# Designing an antibody Fv against a Pyrobaculum HTH domain protein

The target is the HVO-0163 N-terminal HTH domain-containing protein from Pyrobaculum.

Target sequence: MTGASILHYLRTCPGPHFRELVRELSLPVGTAQYWVTKLLQTREIYVVDLAQRPRYFPSGLDEVTAAAIYVVREARLRPSVVRQLATYVSREALRRAVAYPCVQRDLVDVFMELFWQL

Starting Fv, numbered sequentially along each chain: VH: EVKLLESGPGLVAPSESLSITCTISGFSLTNFSVSWIRQPPGKGLEWLGVIWSDGNKAFNSLFKSRLSITRDNSKSQVFLEMDSLQTDDTAMYYCAKLALFRIIDYWGQGTSVTVSS VL: EIVMTQSPKFMSTSIGDRVNITCKATQNIKGPVTWYQQKPGQSPQALIFLASQRFTGVPARFTGSGSGTDFTLTINNVKSEDLADYFCLQDFNGLMTFGSGTKLEIK

A model of the two together, with the target as the first chain:
Amino acid sequence: MTGASILHYLRTCPGPHFRELVRELSLPVGTAQYWVTKLLQTREIYVVDLAQRPRYFPSGLDEVTAAAIYVVREARLRPSVVRQLATYVSREALRRAVAYPCVQRDLVDVFMELFWQL
Amino acid sequence: EVKLLESGPGLVAPSESLSITCTISGFSLTNFSVSWIRQPPGKGLEWLGVIWSDGNKAFNSLFKSRLSITRDNSKSQVFLEMDSLQTDDTAMYYCAKLALFRIIDYWGQGTSVTVSS
Amino acid sequence: EIVMTQSPKFMSTSIGDRVNITCKATQNIKGPVTWYQQKPGQSPQALIFLASQRFTGVPARFTGSGSGTDFTLTINNVKSEDLADYFCLQDFNGLMTFGSGTKLEIK
Repeated sequence: MTGASILHYLRTCPGPHFRELVRELSLPVGTAQYWVTKLLQTREIYVVDLAQRPRYFPSGLDEVTAAAIYVVREARLRPSVVRQLATYVSREALRRAVAYPCVQRDLVDVFMELFWQL
Repeated sequence: EVKLLESGPGLVAPSESLSITCTISGFSLTNFSVSWIRQPPGKGLEWLGVIWSDGNKAFNSLFKSRLSITRDNSKSQVFLEMDSLQTDDTAMYYCAKLALFRIIDYWGQGTSVTVSS
Repeated sequence: EIVMTQSPKFMSTSIGDRVNITCKATQNIKGPVTWYQQKPGQSPQALIFLASQRFTGVPARFTGSGSGTDFTLTINNVKSEDLADYFCLQDFNGLMTFGSGTKLEIK
């Protein structure tokens, strides 16, 4: 049940940090760690760990779309790093990324800040 | 845990072909790409080519005519084939995992290939 | 054609010193720049990505900087375990170019 809930969340809202999974699903940390590890082992999800900032994605989500999701979701945390990463993400990949509602919400928050900075 | 392990013949005679297998664990070849790199003794690193997660490939133009890169996703294996080896193809051969944004994040331990009669 | 030239080719330093290793590209392609450490007898290990971001587990005494065509790896407070070859890497649309390399020796 818990593993299926995590997998469902990642399929509808890909690219969260571990803390977001715990918060949004109201899980004990140990329970979430166990099931995330199990889902990684069965290859039902994958992880992108850059600079001790892991983000989780459902298997079946291609790396180009996942990169676009990563850029949008990191942007409010590290805008200068995101500008460098954004050069590797096409507009088509961004369009696919913002089809996810939670990614779209993050993008709206970032647009107000990034547009003014040019 | 991400791991890559190269397995090759060790010794190859001049003009013969090289086959190296990269066995991976801790990630899926359908989600992440794998590059091949070599290092001649006492020299720098030379990029050979890549197989992308979608199965498409790209090669260093200096080696393109002699290289083939293939994979078997179900066995978690990537294969490097190189034809017409000469003594200057003696090197340590590595496979490496790409993270998002084409960044190499994990390297195999390498396999030594010596081209000698 | 993109060439990555590193300086110096060789450097001998003392424990506690500050070391700068530079990597220059022939043109600005805005590709990600990554730094690797290769200790004797080992495969390369990742240090820095995106010119300035440390990979997980990399000590804070390793820092990266630079933009455009000029990039620098700085090792503060050099330790004996920093004896290694150092390489930069730049990606151009999947075509990878390694820097010429820098050998760091400890006096």

All structures and outcomes here come from a structural model, so they are predictions that no experiment has checked.

## Trial 1

The starting design, our first reference, receives heavy-chain L100P and light-chain Q53M. The leucine, in CDR-H3, rests against target V48, E63, A66 and A67. The glutamine, in CDR-L2, hydrogen-bonds to target R78 and touches V81.

The predicted effect is strongly negative, and the model cannot place the variant reliably. Proline restricts the backbone and methionine gives up the glutamine's polar amide, so either could be responsible.

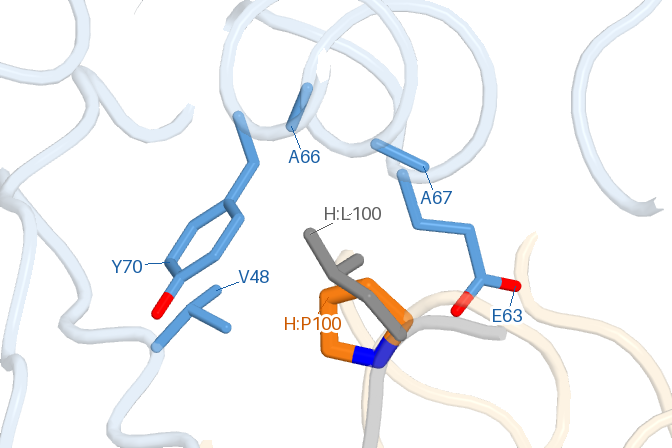
Heavy-chain L100P near target V48, E63, A66, A67 and Y70, with the old side chain gray, the new one orange and target residues blue. Throughout, dashed lines are the polar contacts of just the one model drawn; the text goes by what most predictions agree on, which may be fewer bonds.

## Trial 2

Heavy-chain A99V changes a CDR-H3 alanine that only grazes target L50.

The variant outperforms in silico and becomes the reference. Valine packs against target L50, probably because its extra methyl groups fill space beside that nonpolar side chain. The surroundings shift too: heavy-chain L100 leaves target V48 and E63, while heavy-chain F101 gains packing and a backbone hydrogen bond with E63. At target R43, contact from heavy-chain S28 replaces a hydrogen bond from heavy-chain S76.

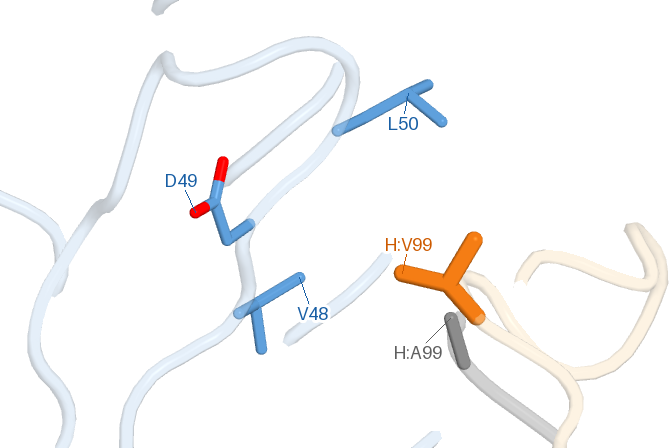
Heavy-chain A99V beside target V48, D49 and L50.

## Trial 3

Light-chain F49N and T56P come together. F49, a framework residue, lies against target L50 and A51. T56, in CDR-L2, touches target Q52 and hydrogen-bonds to its backbone.

The pair is expected to reduce affinity sharply, and no dependable complex emerges. Asparagine may be too polar for this nonpolar patch, and proline cannot donate a hydrogen bond, but their effects are not separated.

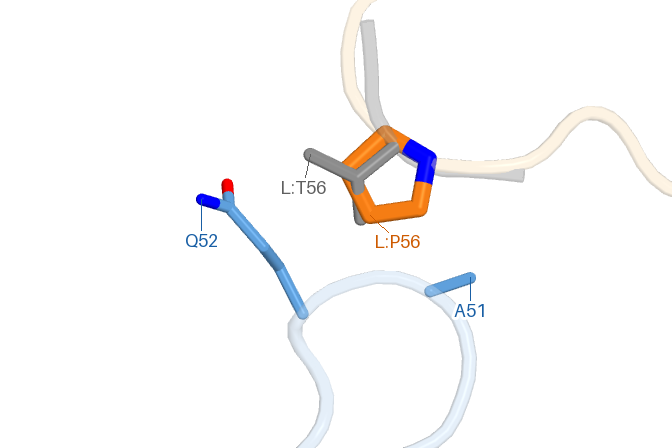
Light-chain T56P overlaid on the reference pose, with target A51 and Q52.

## Trial 4

This trial combines heavy-chain S33L with light-chain L50Q. The CDR-H1 serine hydrogen-bonds to target E63, and the CDR-L2 leucine covers target Q84, L85 and Y88.

The variant underperforms badly in silico, with its binding mode left uncertain. Each substitution reverses the local chemistry, putting a hydrocarbon beside a carboxylate or an amide on a largely nonpolar helix face. Either mismatch could account for the loss.

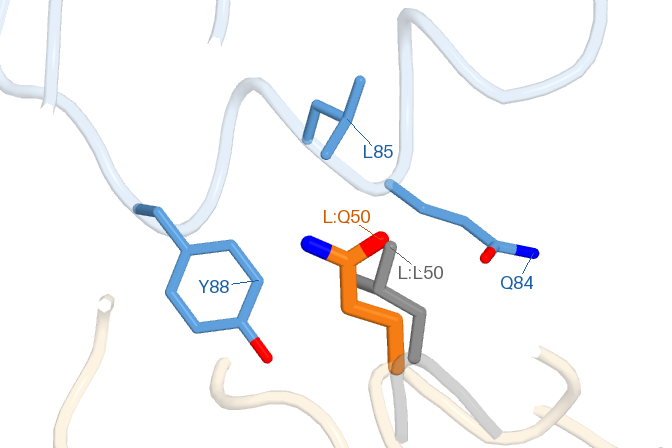
Light-chain L50Q placed on the reference pose, with target Q84, L85 and Y88.

## Trial 5

The substitutions are heavy-chain N56K and I103P. N56, in CDR-H2, has no consistent contact with the target, whereas I103, in CDR-H3, leans on target Y88.

This design is predicted to bind much more weakly and has no well-defined position on the target. Proline is the likelier culprit because it alters a contacting loop, though the added charge could also matter.

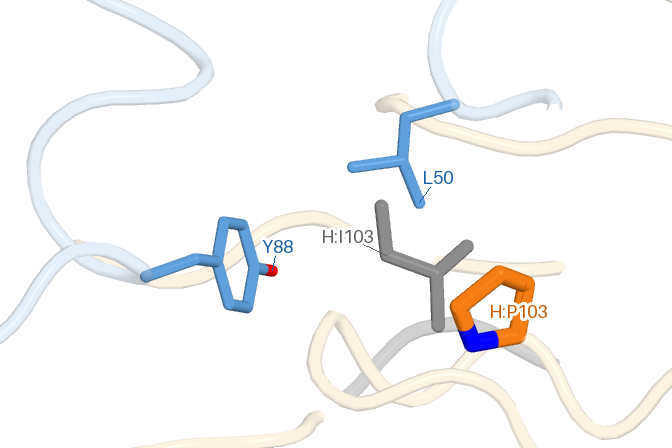
Heavy-chain I103P with target L50 and Y88.

## Trial 6

Heavy-chain V99S replaces the valine that packs against target L50.

The predicted effect is large and negative, and the model no longer settles on a complex. Alanine supported a pose here and valine improved the design, so small size alone is an unlikely explanation. The position appears to favor a nonpolar side chain over a hydroxyl.

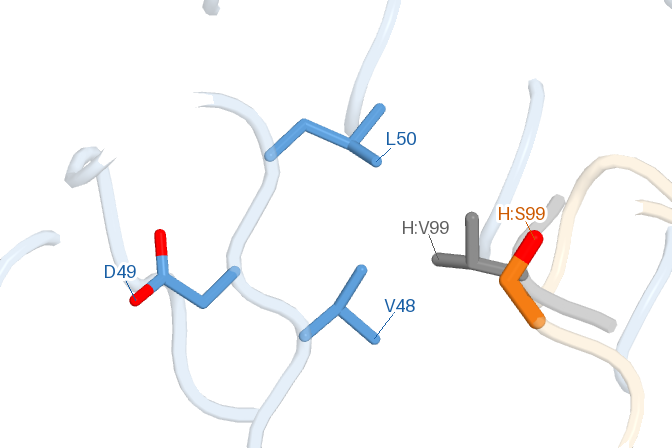
Heavy-chain V99S beside target V48, D49 and L50.

## Trial 7

Heavy-chain F32N is paired with light-chain T56V. The CDR-H1 phenylalanine sits against target Y46 and V48, while the threonine contacts target Q52 and hydrogen-bonds to its backbone.

The combination is expected to reduce affinity, and the reference stands. Asparagine loses the packing on the target strand and merely brushes E63. Valine touches target A51 and Q52 without the hydrogen bond. Lost aromatic packing is a plausible cause, although the missing hydroxyl may contribute.

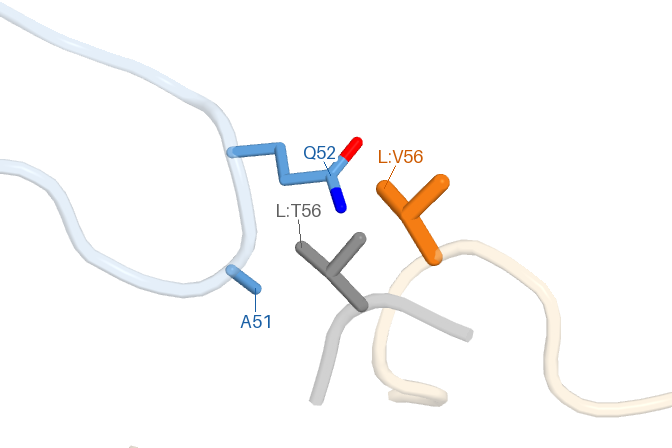
Light-chain T56V next to target A51 and Q52.

## Trial 8

Here the substitutions are heavy-chain F101L and light-chain G31S. F101 lies on target E63, V64 and A67, with a backbone hydrogen bond to E63. G31, in CDR-L1, makes only glancing contact with target T87.

The design is predicted to bind more tightly, and both substitutions enter the reference. Leucine keeps the packing without the hydrogen bond, and serine still hardly reaches target T87. The gains lie in CDR-H1: heavy-chain F27 and S33 form backbone hydrogen bonds to target R43 and E63, respectively, and heavy-chain N31 bonds to the backbone of target S59. Heavy-chain S28 leaves target R43. A small reseating of the Fv may explain the benefit, which cannot be assigned to either substitution alone.

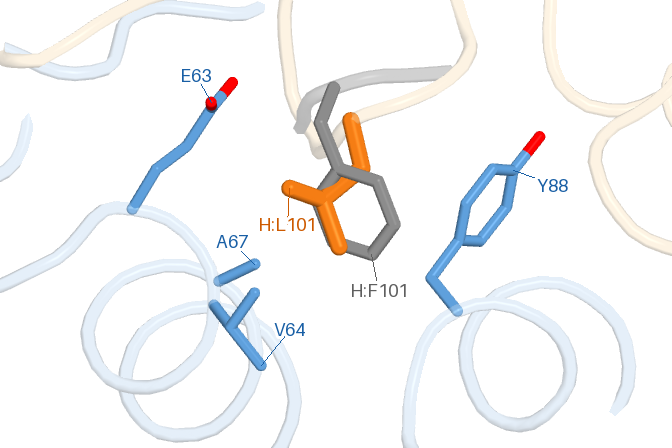
Heavy-chain F101L among target E63, V64, A67 and Y88.

## Trial 9

Heavy-chain L100W accompanies light-chain T56Q. L100 now nestles among target L50, A67, Y70 and Y88, and T56 retains its packing and hydrogen bond at target Q52.

The variant underperforms in silico by a wide margin. Tryptophan reaches target V71 and L85 but loses Y88, and glutamine touches target Q52 without the hydrogen bond. The backbone bonds from heavy-chain F27 and S33 disappear, as does the packing of heavy-chain V99. The bulky ring may lever the heavy chain out of place, a reminder that reaching deeper need not improve the overall fit.

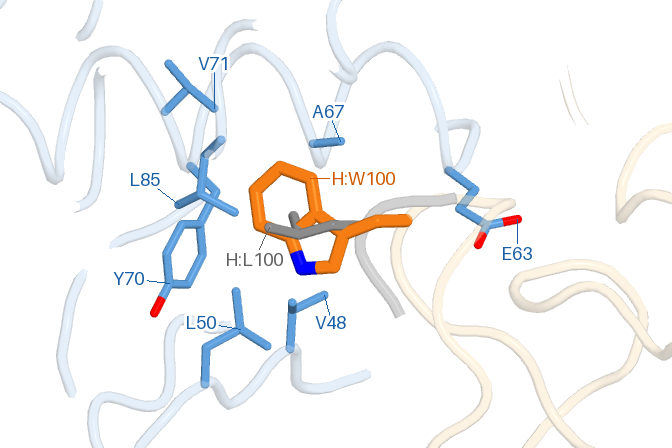
Heavy-chain L100W among target V48, L50, E63, A67, Y70, V71 and L85.

## Trial 10

Light-chain P32R replaces a CDR-L1 proline that rests on target Q84 and Y88.

This single substitution is expected to reduce affinity greatly. Arginine touches target T87 and Y88 and hydrogen-bonds to the T87 backbone. Light-chain K30 and S52 and heavy-chain I103 also gain contacts, but heavy-chain F27, S33 and V99 suffer the same losses as in trial 9. Accommodating a long side chain in place of a compact, rigid one probably shifts the whole Fv.

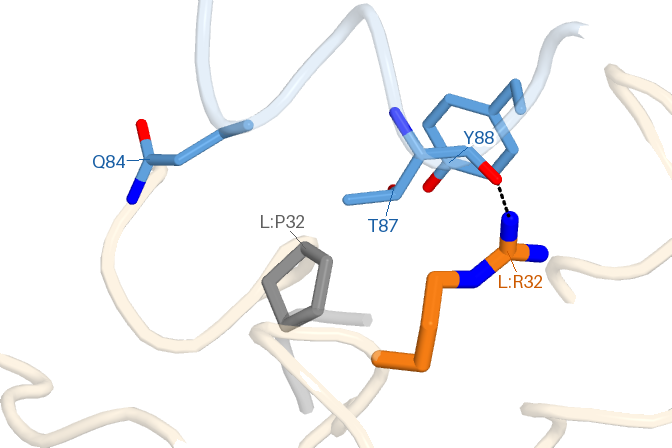
Light-chain P32R with target Q84, T87 and Y88.

## Trial 11

Heavy-chain F27Y and L98R are made together. F27 hydrogen-bonds through its backbone to target R43, and L98, in CDR-H3, is just within reach of target E63.

The predicted effect is heavily negative, with no reliable docking. The contacts do not explain this, since tyrosine could keep a backbone bond and arginine might pair with glutamate. Disturbed packing within the antibody is one possibility.

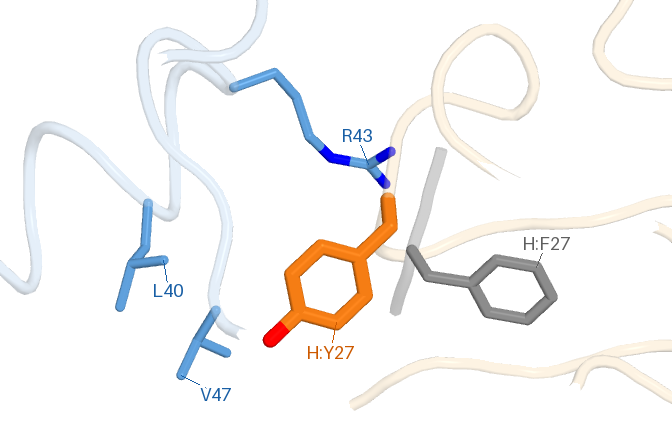
Heavy-chain F27Y superimposed on the reference pose, with target L40, R43 and V47.

## Trial 12

Next come heavy-chain S33E and R102F. S33 hydrogen-bonds to target E63 through both side chain and backbone. R102, in CDR-H3, bonds to the side chain and backbone of target T87 and lies against Y88.

The variant is predicted to bind far more weakly, and its placement is unresolved. Glutamate would likely repel target E63, while phenylalanine cannot reproduce arginine's hydrogen bonds. Either would be a plausible cause.

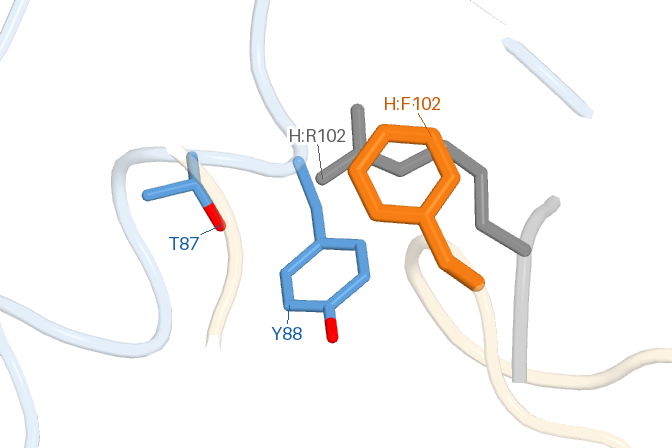
Heavy-chain R102F laid onto the reference pose, with target T87 and Y88.

## Trial 13

Heavy-chain L100I exchanges the leucine among target L50, A67, Y70 and Y88 for its isomer.

The design underperforms severely in silico and yields no trustworthy complex. Size and hydrophobicity are essentially unchanged, which points to shape: isoleucine branches next to the backbone and may fit the loop or the pocket poorly. A shape requirement would also fit the results with proline and tryptophan, though neither was tested alone.

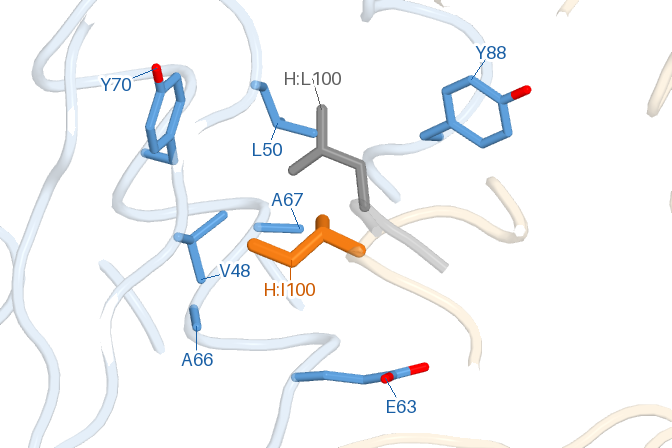
Heavy-chain L100I among target V48, L50, E63, A66, A67, Y70 and Y88.

## Trial 14

Light-chain F49A and L50V shrink adjacent side chains. The phenylalanine contacts target L50 and A51, and the leucine contacts target Q84, L85 and Y88.

The pair is expected to enhance affinity and is carried into the reference. Alanine still touches target L50, while valine keeps the helix packing and adds a backbone hydrogen bond to target Q84. Light-chain S31 and S52 now hydrogen-bond to target T87 and Q84, respectively. Heavy-chain I103 takes over from V99 and L100 in packing on target L50, and light-chain T56 loses its hydrogen bond.

Together, the smaller residues probably let the light chain approach the helix more closely. Both remain nonpolar, unlike the asparagine and glutamine tried at these positions.

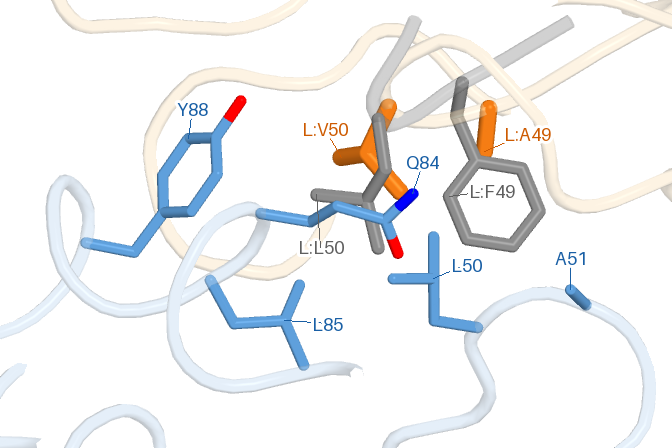
Light-chain L50V and F49A with target L50, A51, Q84, L85 and Y88.

## Trial 15

Heavy-chain L101F restores the original phenylalanine where leucine lies on target E63, V64 and A67.

The predicted effect is neutral, so the reference keeps leucine. Phenylalanine retains that packing, reaches target Y88 and regains the backbone bond to E63, while light-chain S31 loses its bond to target T87. These changes may offset one another. In this background, either hydrophobic residue seems to serve.

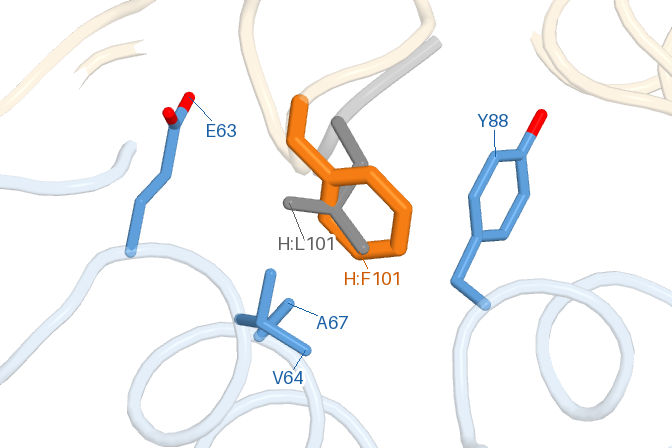
Heavy-chain L101F among target E63, V64, A67 and Y88.

## Trial 16

Heavy-chain L100Y is combined with I103L. L100 contacts target A67, Y70 and Y88, and I103 bridges target L50 and Y88.

The variant is predicted to bind much more weakly, and the model finds no convincing arrangement. Tyrosine fits the pattern of poorly tolerated shapes at heavy-chain position 100, but the altered branching at 103 may share the blame.

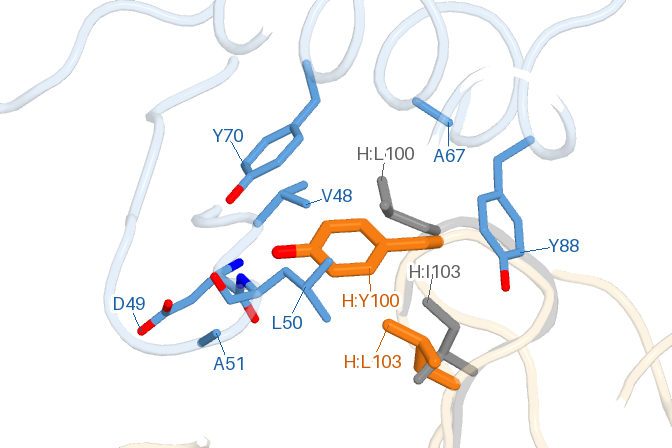
Heavy-chain L100Y and I103L overlaid on the reference pose, with target V48, D49, L50, A51, A67, Y70 and Y88.

## Trial 17

Heavy-chain I103P, on its own, replaces the isoleucine between target L50 and Y88.

The predicted effect is strongly negative, and the binding mode becomes uncertain. Proline probably shortens the nonpolar bridge and constrains the CDR-H3 backbone. It is sufficient to cause the loss in this background, which supports the suspicion raised in trial 5.

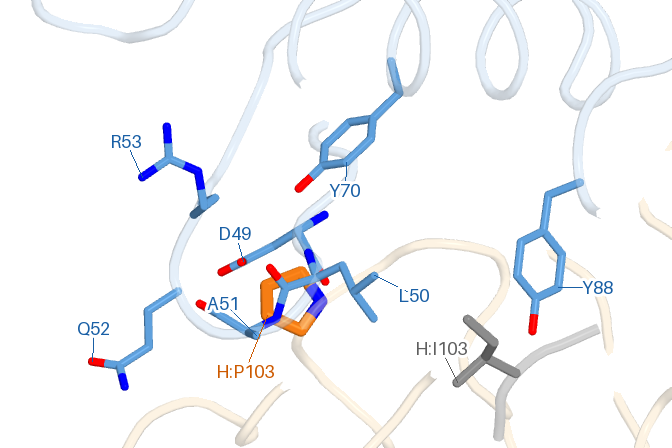
Heavy-chain I103P placed on the reference pose, with target D49, L50, A51, Q52, R53, Y70 and Y88.

## The resulting design

The best design is the reference from trial 14, carrying heavy-chain A99V and F101L and light-chain G31S, F49A and L50V. It far outperforms the starting design in silico, and its interface is predicted with confidence.

Final sequence: VH: EVKLLESGPGLVAPSESLSITCTISGFSLTNFSVSWIRQPPGKGLEWLGVIWSDGNKAFNSLFKSRLSITRDNSKSQVFLEMDSLQTDDTAMYYCAKLVLLRIIDYWGQGTSVTVSS VL: EIVMTQSPKFMSTSIGDRVNITCKATQNIKSPVTWYQQKPGQSPQALIAVASQRFTGVPARFTGSGSGTDFTLTINNVKSEDLADYFCLQDFNGLMTFGSGTKLEIK

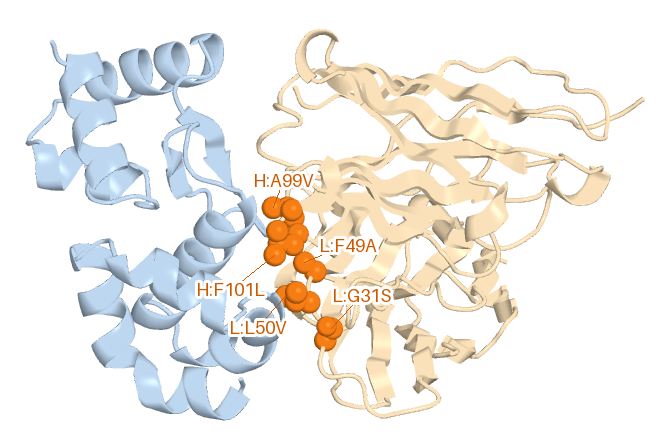
The final complex, with the target pale blue, the binder pale orange and side chains that differ from the start as orange spheres.

## What this target wants

The predictions favor a precisely shaped, nonpolar CDR-H3 against target L50, V64, A67, Y70 and Y88. On the heavy chain, that means valine at 99, leucine at 100, leucine or phenylalanine at 101 and isoleucine at 103. Heavy-chain F32 extends this packing onto target Y46 and V48. On the light chain, compact nonpolar residues are favored: A49 against target L50, V50 against target L85 and Y88, and P32 beside target Q84.

Hydrogen bonds surround this core in the model. Heavy-chain S33 and S53 meet target E63, heavy-chain R102 and light-chain S31 meet target T87, light-chain S52 and Q53 meet target Q84, and light-chain D91 meets target Y88. Their individual contributions are not isolated.

The clearest predicted liabilities are serine at heavy-chain 99, isoleucine at heavy-chain 100, proline at heavy-chain 103 and arginine at light-chain 32. Paired substitutions argue more tentatively against aromatics or proline at heavy-chain 100, hydrophobic or acidic residues at heavy-chain 33, and amides at heavy-chain 32 or light-chain 49 and 50. Overall, the predictions favor modest changes in nonpolar size that let both chains seat together.